Client: My target is a SiaC family regulatory phosphoprotein domain-containing protein from the Bacteroidota/Chlorobiota group: MEVIKIIGTDDTPSVTLDAQNEIFEISGRSLPEDVAAFYEPILDWLDRYAEEPNEKTVFNFKLVYFNTASSKLILDILLKLEEMHEDDKEILIRWHFPEDDEDMEEAGEEYADIVEVPFEQVSYSLD

My starting binder is a nanobody: DVQLVESGGGLVQPGGSLRLSCAASESIAGVRGMAWYRQGPGEQRELVAVIATEDLIYYADSVKGRFTISRDNAKNMVYLLMSNLRPEDTAVYYCNRRGGGPWGQGTQVTVSS

Computed backbone of the complex, before any changes:
């Protein structure tokens, strides 16, 4: 399985998808100019990963901001992971949020309410 | 618990269209995600589409571009507009809230080949 490593910018998140080393992370800010083009390789990677996923996948979101267009692609990612969970693979979504960021905490709660995959919210300190 | 009644199914030729309706017994305005599922002969129930808001919608790859989910919170209704139907779309279709709840009877869609 190939490795995705995308270095983030002020407007696009960092992404690491590495099945062998068990690293699945999207972090930073997500407001790409072409959201579909940015996320397409990630969604394509997940489609291939789903053919023979690891027995356990912990997928980490550590976003500090995302726009409405990105919210749709994040849901697509979450529901692809839900499909693997329905196929008896262990999946855990870990949603990280700064402890004083009520908007990011609420966003995680909203996704947790609409997906049917284990979903854990984890606060962190910016210091 | 909210009861859900599906309707609008039927027999249709390949390439045809159907509009499924889901009537809820109580308000769905506070329900973040509503969904349509389907179960084909001998298959497990699978997710077809999810709607949280008009801007937050998911479609399974098998139906993307052909099906449209919508909701009308004022009428407590969820809809599935199905276009360009194929024999493999033959299934019993169910609606439900995400996160669980009792299943309704479903509505049969049959696409003759």
């Amino acid at each position: 399985m190939e490795v995705i490593k995308i270095i983030g910018t002020d407007d696009t998140p960092s992404v690491t998808l590495d099945a062998q080393n068990e690293i699945f992370e999207i972090s930073g800010r997500s407001l790409p100019e072409d959201v579909a083009a940015f996320y397409e390789p990630i969604l394509d990677w997940l489609d291939r990963y789903a053919e023979e996923p690891n027995e356990k996948t912990v997928f980490n979101f550590k976003l500090v901001y995302f726009n409405t267009a990105s919210s749709k692609l994040i849901l697509d990612i979450l529901l692809k992971l839900e499909e693997m969970h329905e196929d008896d693979k262990e999946i855990l979504i870990r949603w990280h949020f700064p402890e004083d960021d009520e908007d990011m905490e609420e966003a995680g709660e909203e996704y947790a309410d609409i997906v049917e995959v284990p979903f854990e919210q984890v606060s962190y300190s910016l210091d | 618990d909210v009861q859900l009644v599906e309707s609008g199914g039927g027999l249709v030729q390949p390439g045809g269209s159907l509009r499924l309706s889901c009537a809820a017994s109580e308000s769905i305005a506070g329900v973040r995600g509503m969904a349509w599922y389907r179960q084909g002969p001998g298959e497990q129930r699978e997710l077809v589409a999810v709607i949280a808001t008009e801007d937050l919608i998911y479609y399974a790859d098998s139906v993307k571009g052909r099906f449209t989910i919508s909701r009308d919170n004022a009428k407590n209704m969820v809809y599935l507009l199905m276009s360009n139907l194929r024999p493999e779309d033959t299934a019993v279709y169910y609606c439900n809230r995400r996160g669980g709840g009792p299943w309704g009877q479903g509505t049969q869609v049959t696409v003759s080949s």

Where do they meet?

Consultant: At a mostly helical site, where the target's hydrophobic L75, L79 and I114 lie among acidic residues. Numbering runs sequentially along each chain, without an antibody scheme. The binder's CDR2 covers the hydrophobic patch, while R32 in CDR1 and R98 in CDR3 pair with target acids. All structures and outcomes here are computed, so real binding may differ.

Client: Describe the change in affinity from the binder substitutions R32->N, V50->T and Y58->W together.

Consultant: Predicted affinity falls sharply. Originally, R32 forms a salt bridge with target D113, V50 grazes target L79, and Y58 rests against target D76 and L79. The variant cannot be placed reliably, and no single substitution can take the blame.

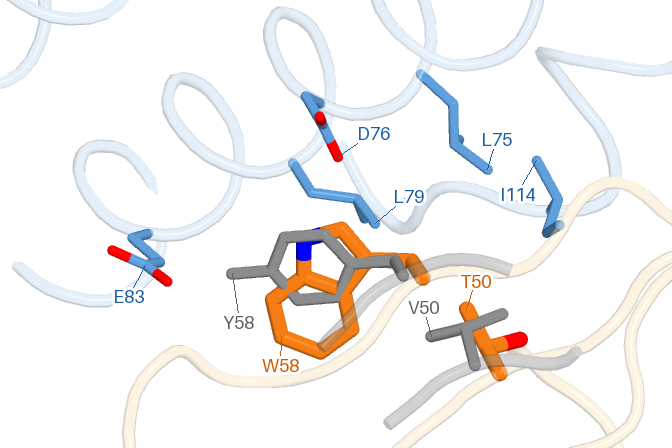
Y58->W and V50->T near target L75, D76 and L79, with old side chains gray, new ones orange and target residues blue. The close-ups each come from a single predicted structure, whose polar contacts are dashed; only those that persist from model to model count as bonds in the text.

Client: Does R98->T hurt binding?

Consultant: Yes, it is predicted to hurt badly. R98 forms salt bridges with target E82 and E116 and a hydrogen bond to the backbone of target I114. Threonine gives no dependable pose, probably because it lacks both charge and reach.

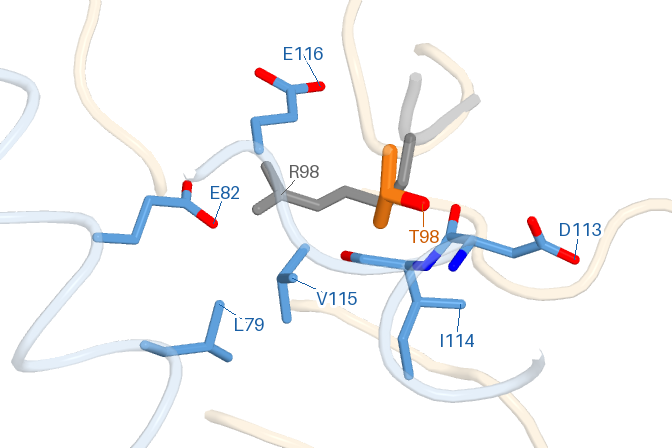
R98->T overlaid on the earlier pose, near target E82, I114 and E116.

Client: What's the binding outcome of R98->S?

Consultant: A large predicted reduction, with no settled pose. Serine can form hydrogen bonds, but is presumably too short to span the target acids that arginine links.

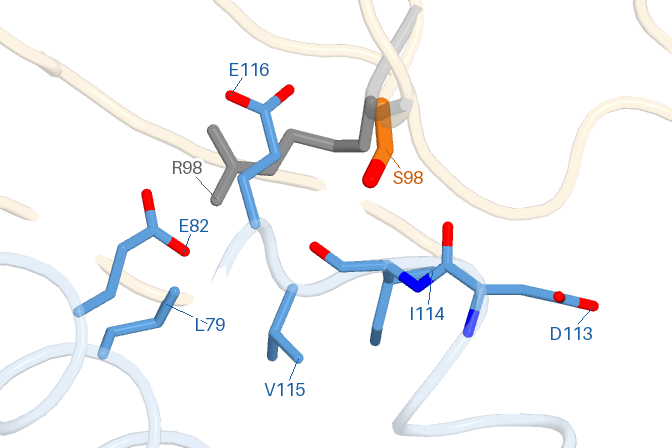
R98->S overlaid on the earlier pose, beside target E82, I114 and E116.

Client: I'm tempted to drop Y58->T. Would I miss a better binder?

Consultant: No, drop it; predicted binding declines. Tyrosine lays a broad ring against target D76 and L79. Threonine probably covers less of that surface, though its placement is uncertain.

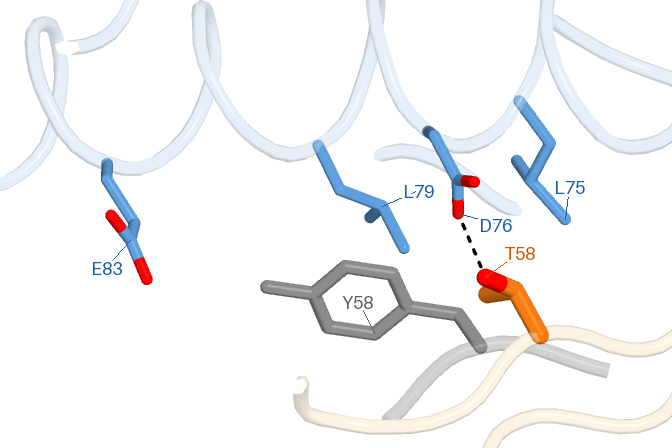
Y58->T near target L75, D76 and L79.

Client: True or false: G99->D would cost some binding.

Consultant: False; predicted binding stays about the same. In CDR3, the backbone of G99 hydrogen-bonds to target E116, whereas aspartate makes no lasting contact. The contacts don't explain why that loss is tolerated. The starting sequence remains the working design.

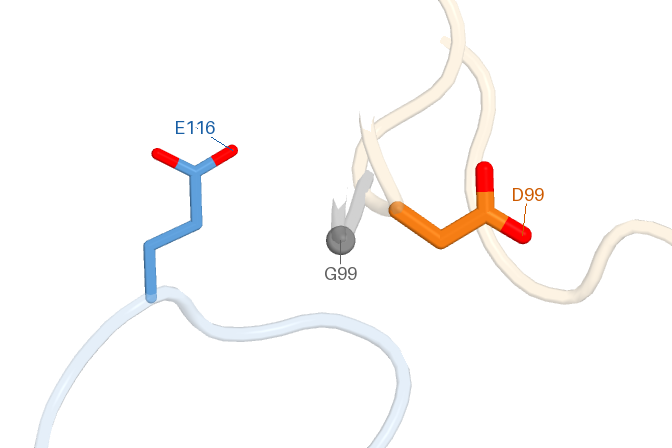
G99->D beside target E116.

Client: Describe the change in affinity from R98->Q.

Consultant: Predicted affinity falls, and the pose becomes uncertain. Glutamine is fairly long and polar, but a neutral amide cannot replace the salt bridges to target E82 and E116, which likely accounts for the loss.

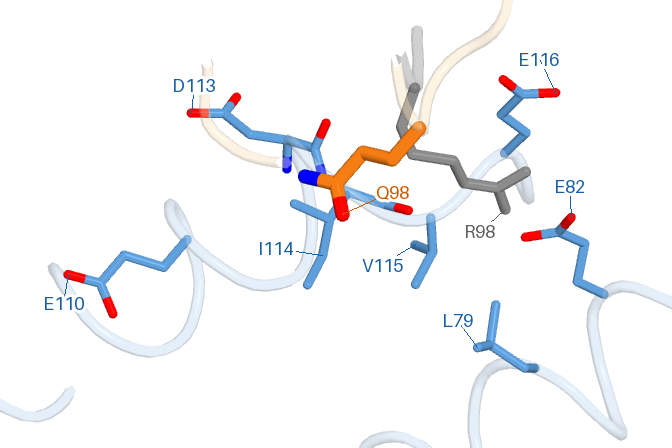
R98->Q overlaid on the earlier pose, near target E82, I114 and E116.

Client: Does Y58->E hurt binding?

Consultant: Yes, severely, in the prediction. No reliable pose emerges, but removing the ring from target L79 and bringing a negative charge near target D76 are both plausible costs.

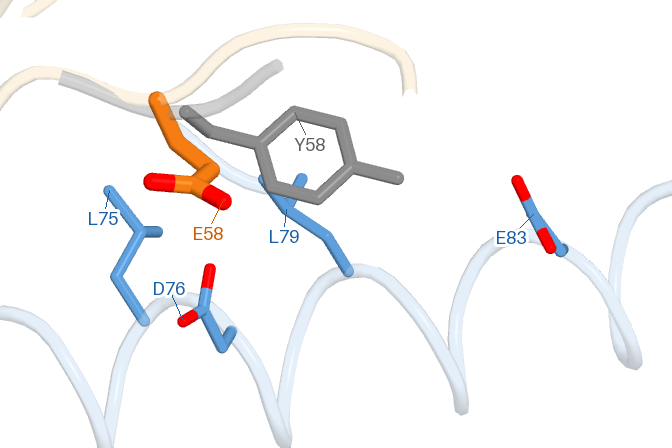
Y58->E near target D76, L79 and E83.

Client: What's the outcome of combining V50->F, L56->E and G100->Y?

Consultant: A large predicted reduction. L56 normally nestles against target S71, L75 and I114, while V50 and G100 only brush target L79 and E116, respectively. Added bulk or buried charge could be responsible, but the variant has no clear pose and this trial cannot separate them.

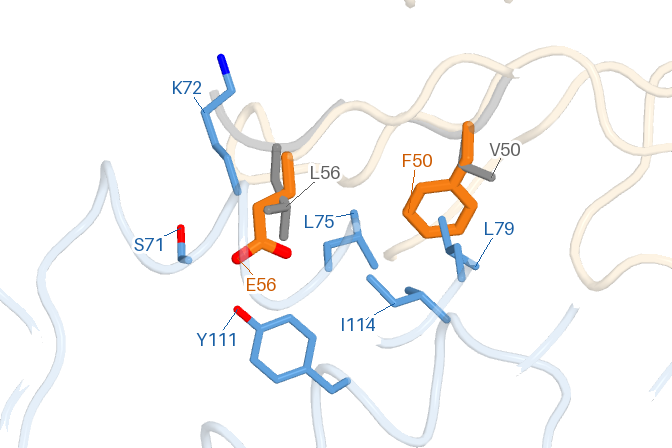
L56->E and V50->F overlaid on the earlier pose, near target S71, L75, L79 and I114.

Client: Would dropping R98->K mean missing a better binder?

Consultant: No; predicted binding declines steeply, with no trustworthy pose. Lysine keeps the positive charge, so charge alone seems insufficient. Arginine's flat guanidinium group donates hydrogen bonds in several directions, which may let it hold target E82, E116 and the I114 backbone together.

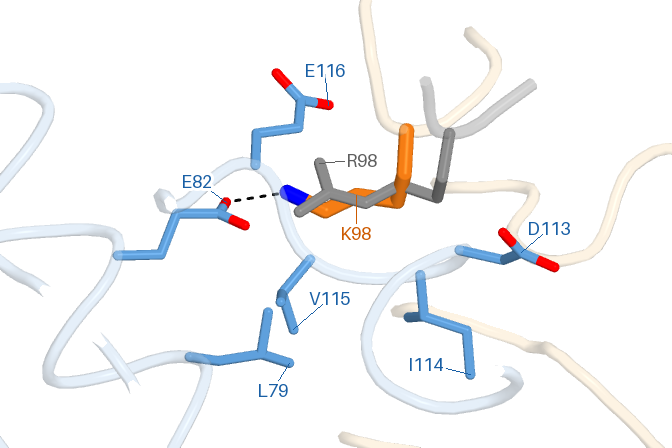
R98->K near target E82, I114 and E116.

Client: True or false: L56->E alone would cost some binding.

Consultant: True, much of the predicted binding is lost. Leucine suits the hydrophobic target residues L75 and I114. Glutamate's placement is unresolved, but stripping water from its charge there would probably be costly.

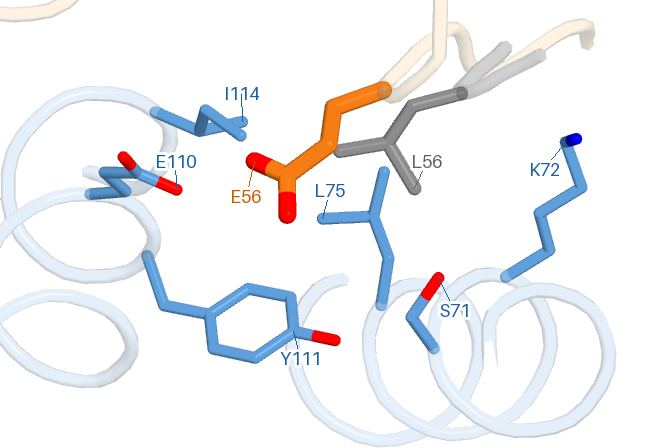
L56->E near target S71, L75 and I114.

Client: Describe the change in affinity from Y58->H.

Consultant: Predicted affinity rises, and H58 enters the working design. Histidine keeps tyrosine's contacts with target D76 and L79, adds target L75, and hydrogen-bonds to D76. A ring with a suitably placed donor appears to fit this border between hydrophobic and acidic surface.

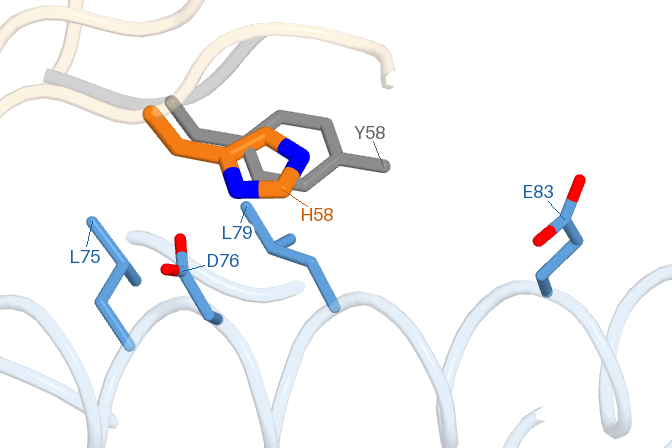
Y58->H near target L75, D76 and L79.

Client: Does G99->R hurt binding?

Consultant: No, it is predicted to help, so R99 joins H58 in the working design. The backbone bond to target E116 persists, while the new side chain lies against target D113 and hydrogen-bonds to the backbone of target A112 and V115. Glycine has no side chain to offer there.

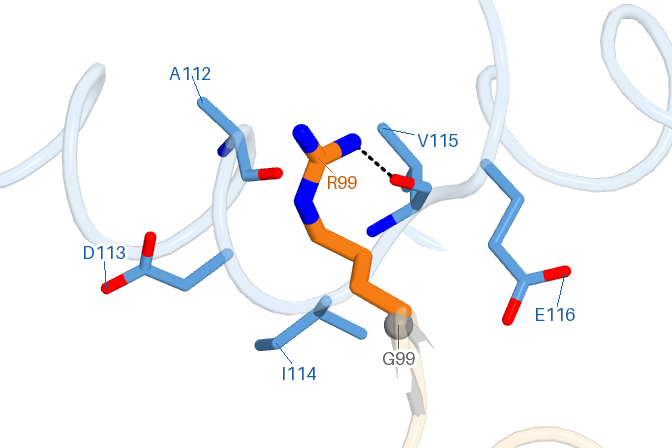
G99->R near target A112, D113, V115 and E116.

Client: What's the outcome of R32->N, H58->Y and R99->K together?

Consultant: A predicted reduction. N32 has a hydrogen bond to target D113 in place of salt bridges to target E110 and D113. Y58 keeps target L79 but loses L75 and D76. K99 still bonds to the target backbone at A112, but no longer at V115. Any of these could contribute.

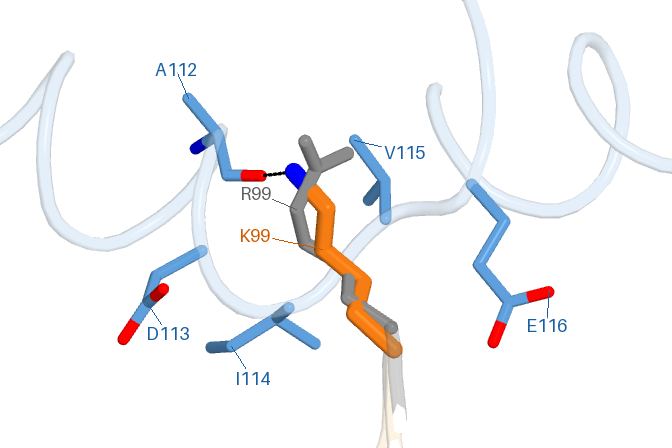
R99->K near target A112, D113, V115 and E116.

Client: I'm tempted to skip R99->Y. Would I miss a better binder?

Consultant: No, skip it; predicted binding drops sharply. Tyrosine touches target D113, V115 and E116 and keeps the bond to the V115 backbone, but loses the one to target A112. Extra packing apparently cannot compensate.

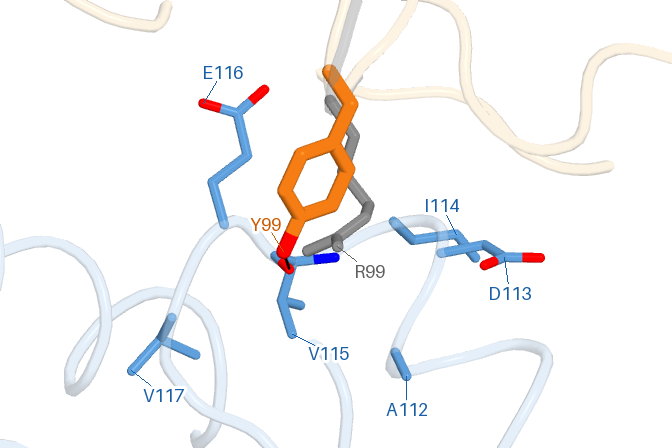
R99->Y near target A112, D113, V115 and E116.

Client: True or false: R98->H would cost some binding.

Consultant: True, and the predicted loss is large, leaving no convincing pose. Histidine is shorter and mostly neutral, so it probably cannot bridge target E82 and E116.

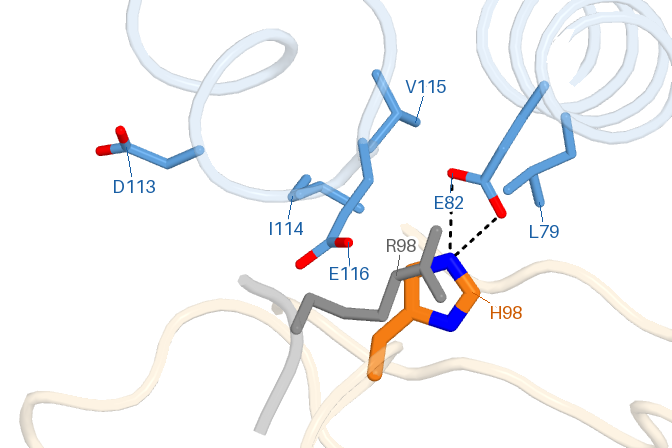
R98->H near target E82, I114 and E116.

Client: Describe the change in affinity from R99->H.

Consultant: Predicted affinity rises, and the working design takes H99. Histidine preserves arginine's bonds to the backbone of target A112 and V115 and adds packing against target E116. This suggests that hydrogen-bond geometry matters more here than positive charge.

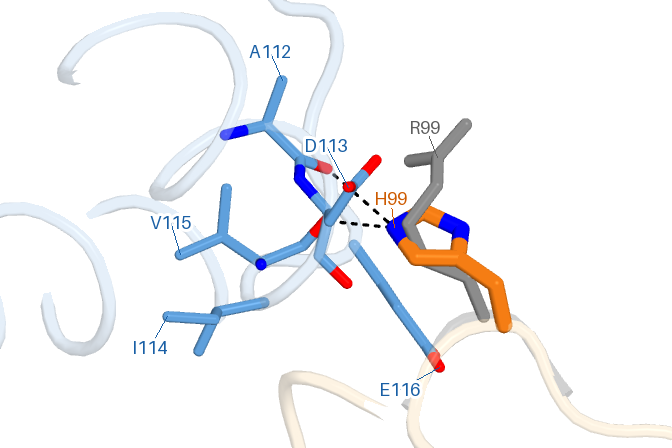
R99->H near target A112, D113, V115 and E116.

Client: Does combining V31->I, V50->I and H58->W hurt binding?

Consultant: No, it is predicted to help, and all three enter the working design. I50 sits against target L79 and I114, which valine only skims. W58 keeps histidine's contacts, including the hydrogen bond to target D76. Binder position 31 has no consistent contact before or after. In the framework, D61 loses both its salt bridge to target K80 and its proximity to the like-charged target D47.

Fuller hydrophobic packing may explain the gain, but no substitution is isolated. W58 also appears in the unfavorable first trial, so the accompanying residues seem to matter.

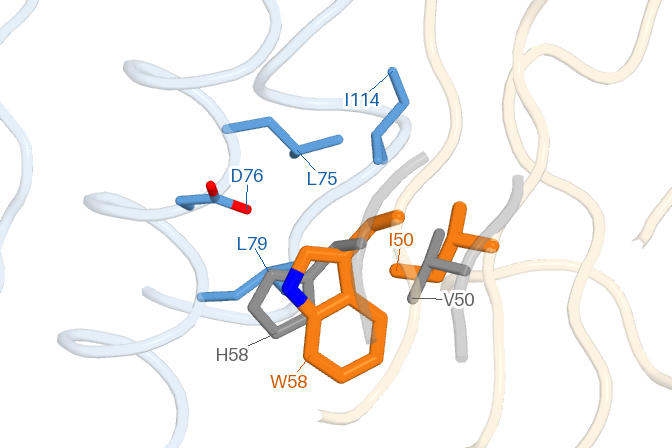
H58->W and V50->I near target L75, D76, L79 and I114.

Client: What's the binding outcome of H99->M?

Consultant: A large predicted reduction. Methionine retains the packing against target D113 and E116 and the backbone bond to E116. However, its side chain cannot donate hydrogen bonds to target A112 and V115, which is the likely cost.

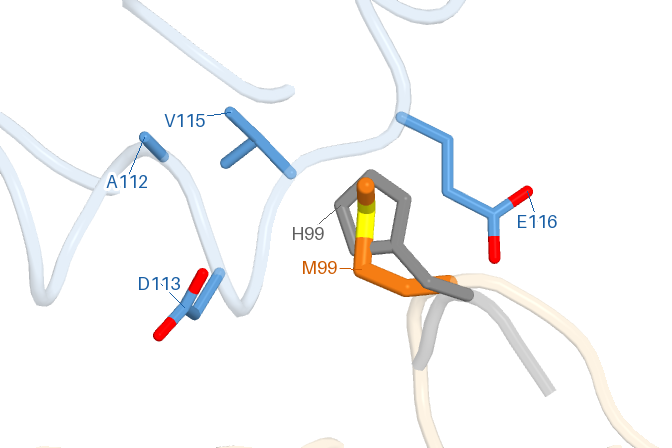
H99->M near target A112, D113, V115 and E116.

Client: Which design comes out best overall?

Consultant: The working design carrying V31->I, V50->I, Y58->W and G99->H: DVQLVESGGGLVQPGGSLRLSCAASESIAGIRGMAWYRQGPGEQRELVAIIATEDLIWYADSVKGRFTISRDNAKNMVYLLMSNLRPEDTAVYYCNRRHGGPWGQGTQVTVSS

It is predicted to bind far better than the start, with a confidently modelled interface.

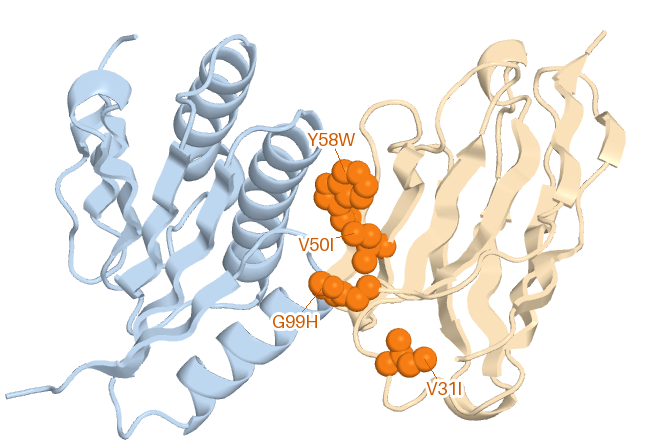
The final complex, with the target pale blue, the binder pale orange and side chains that differ from the start as orange spheres.

Client: So what does this target want from a binder?

Consultant: The predictions favor a hydrophobic center with precisely placed polar groups around it. In CDR2, that means L56 against target L75, with I50 and A52 against target I114. Position 58 suits a ring that covers target L75 and L79 while hydrogen-bonding to D76, as histidine and tryptophan do, though I50 and W58 are supported only in combination.

In CDR3, they favor arginine at 98 for target E82 and E116. At 99, they favor a side chain that bonds to the target backbone at both A112 and V115, with histidine ahead of arginine. In CDR1, R32 pairs with target E106 and D113 in the final design, but its contribution is never isolated.

They argue against replacing R98, even with lysine, against glutamate at 56 or 58, against threonine at 58, and against giving up the side-chain hydrogen bonds at 99 for packing alone.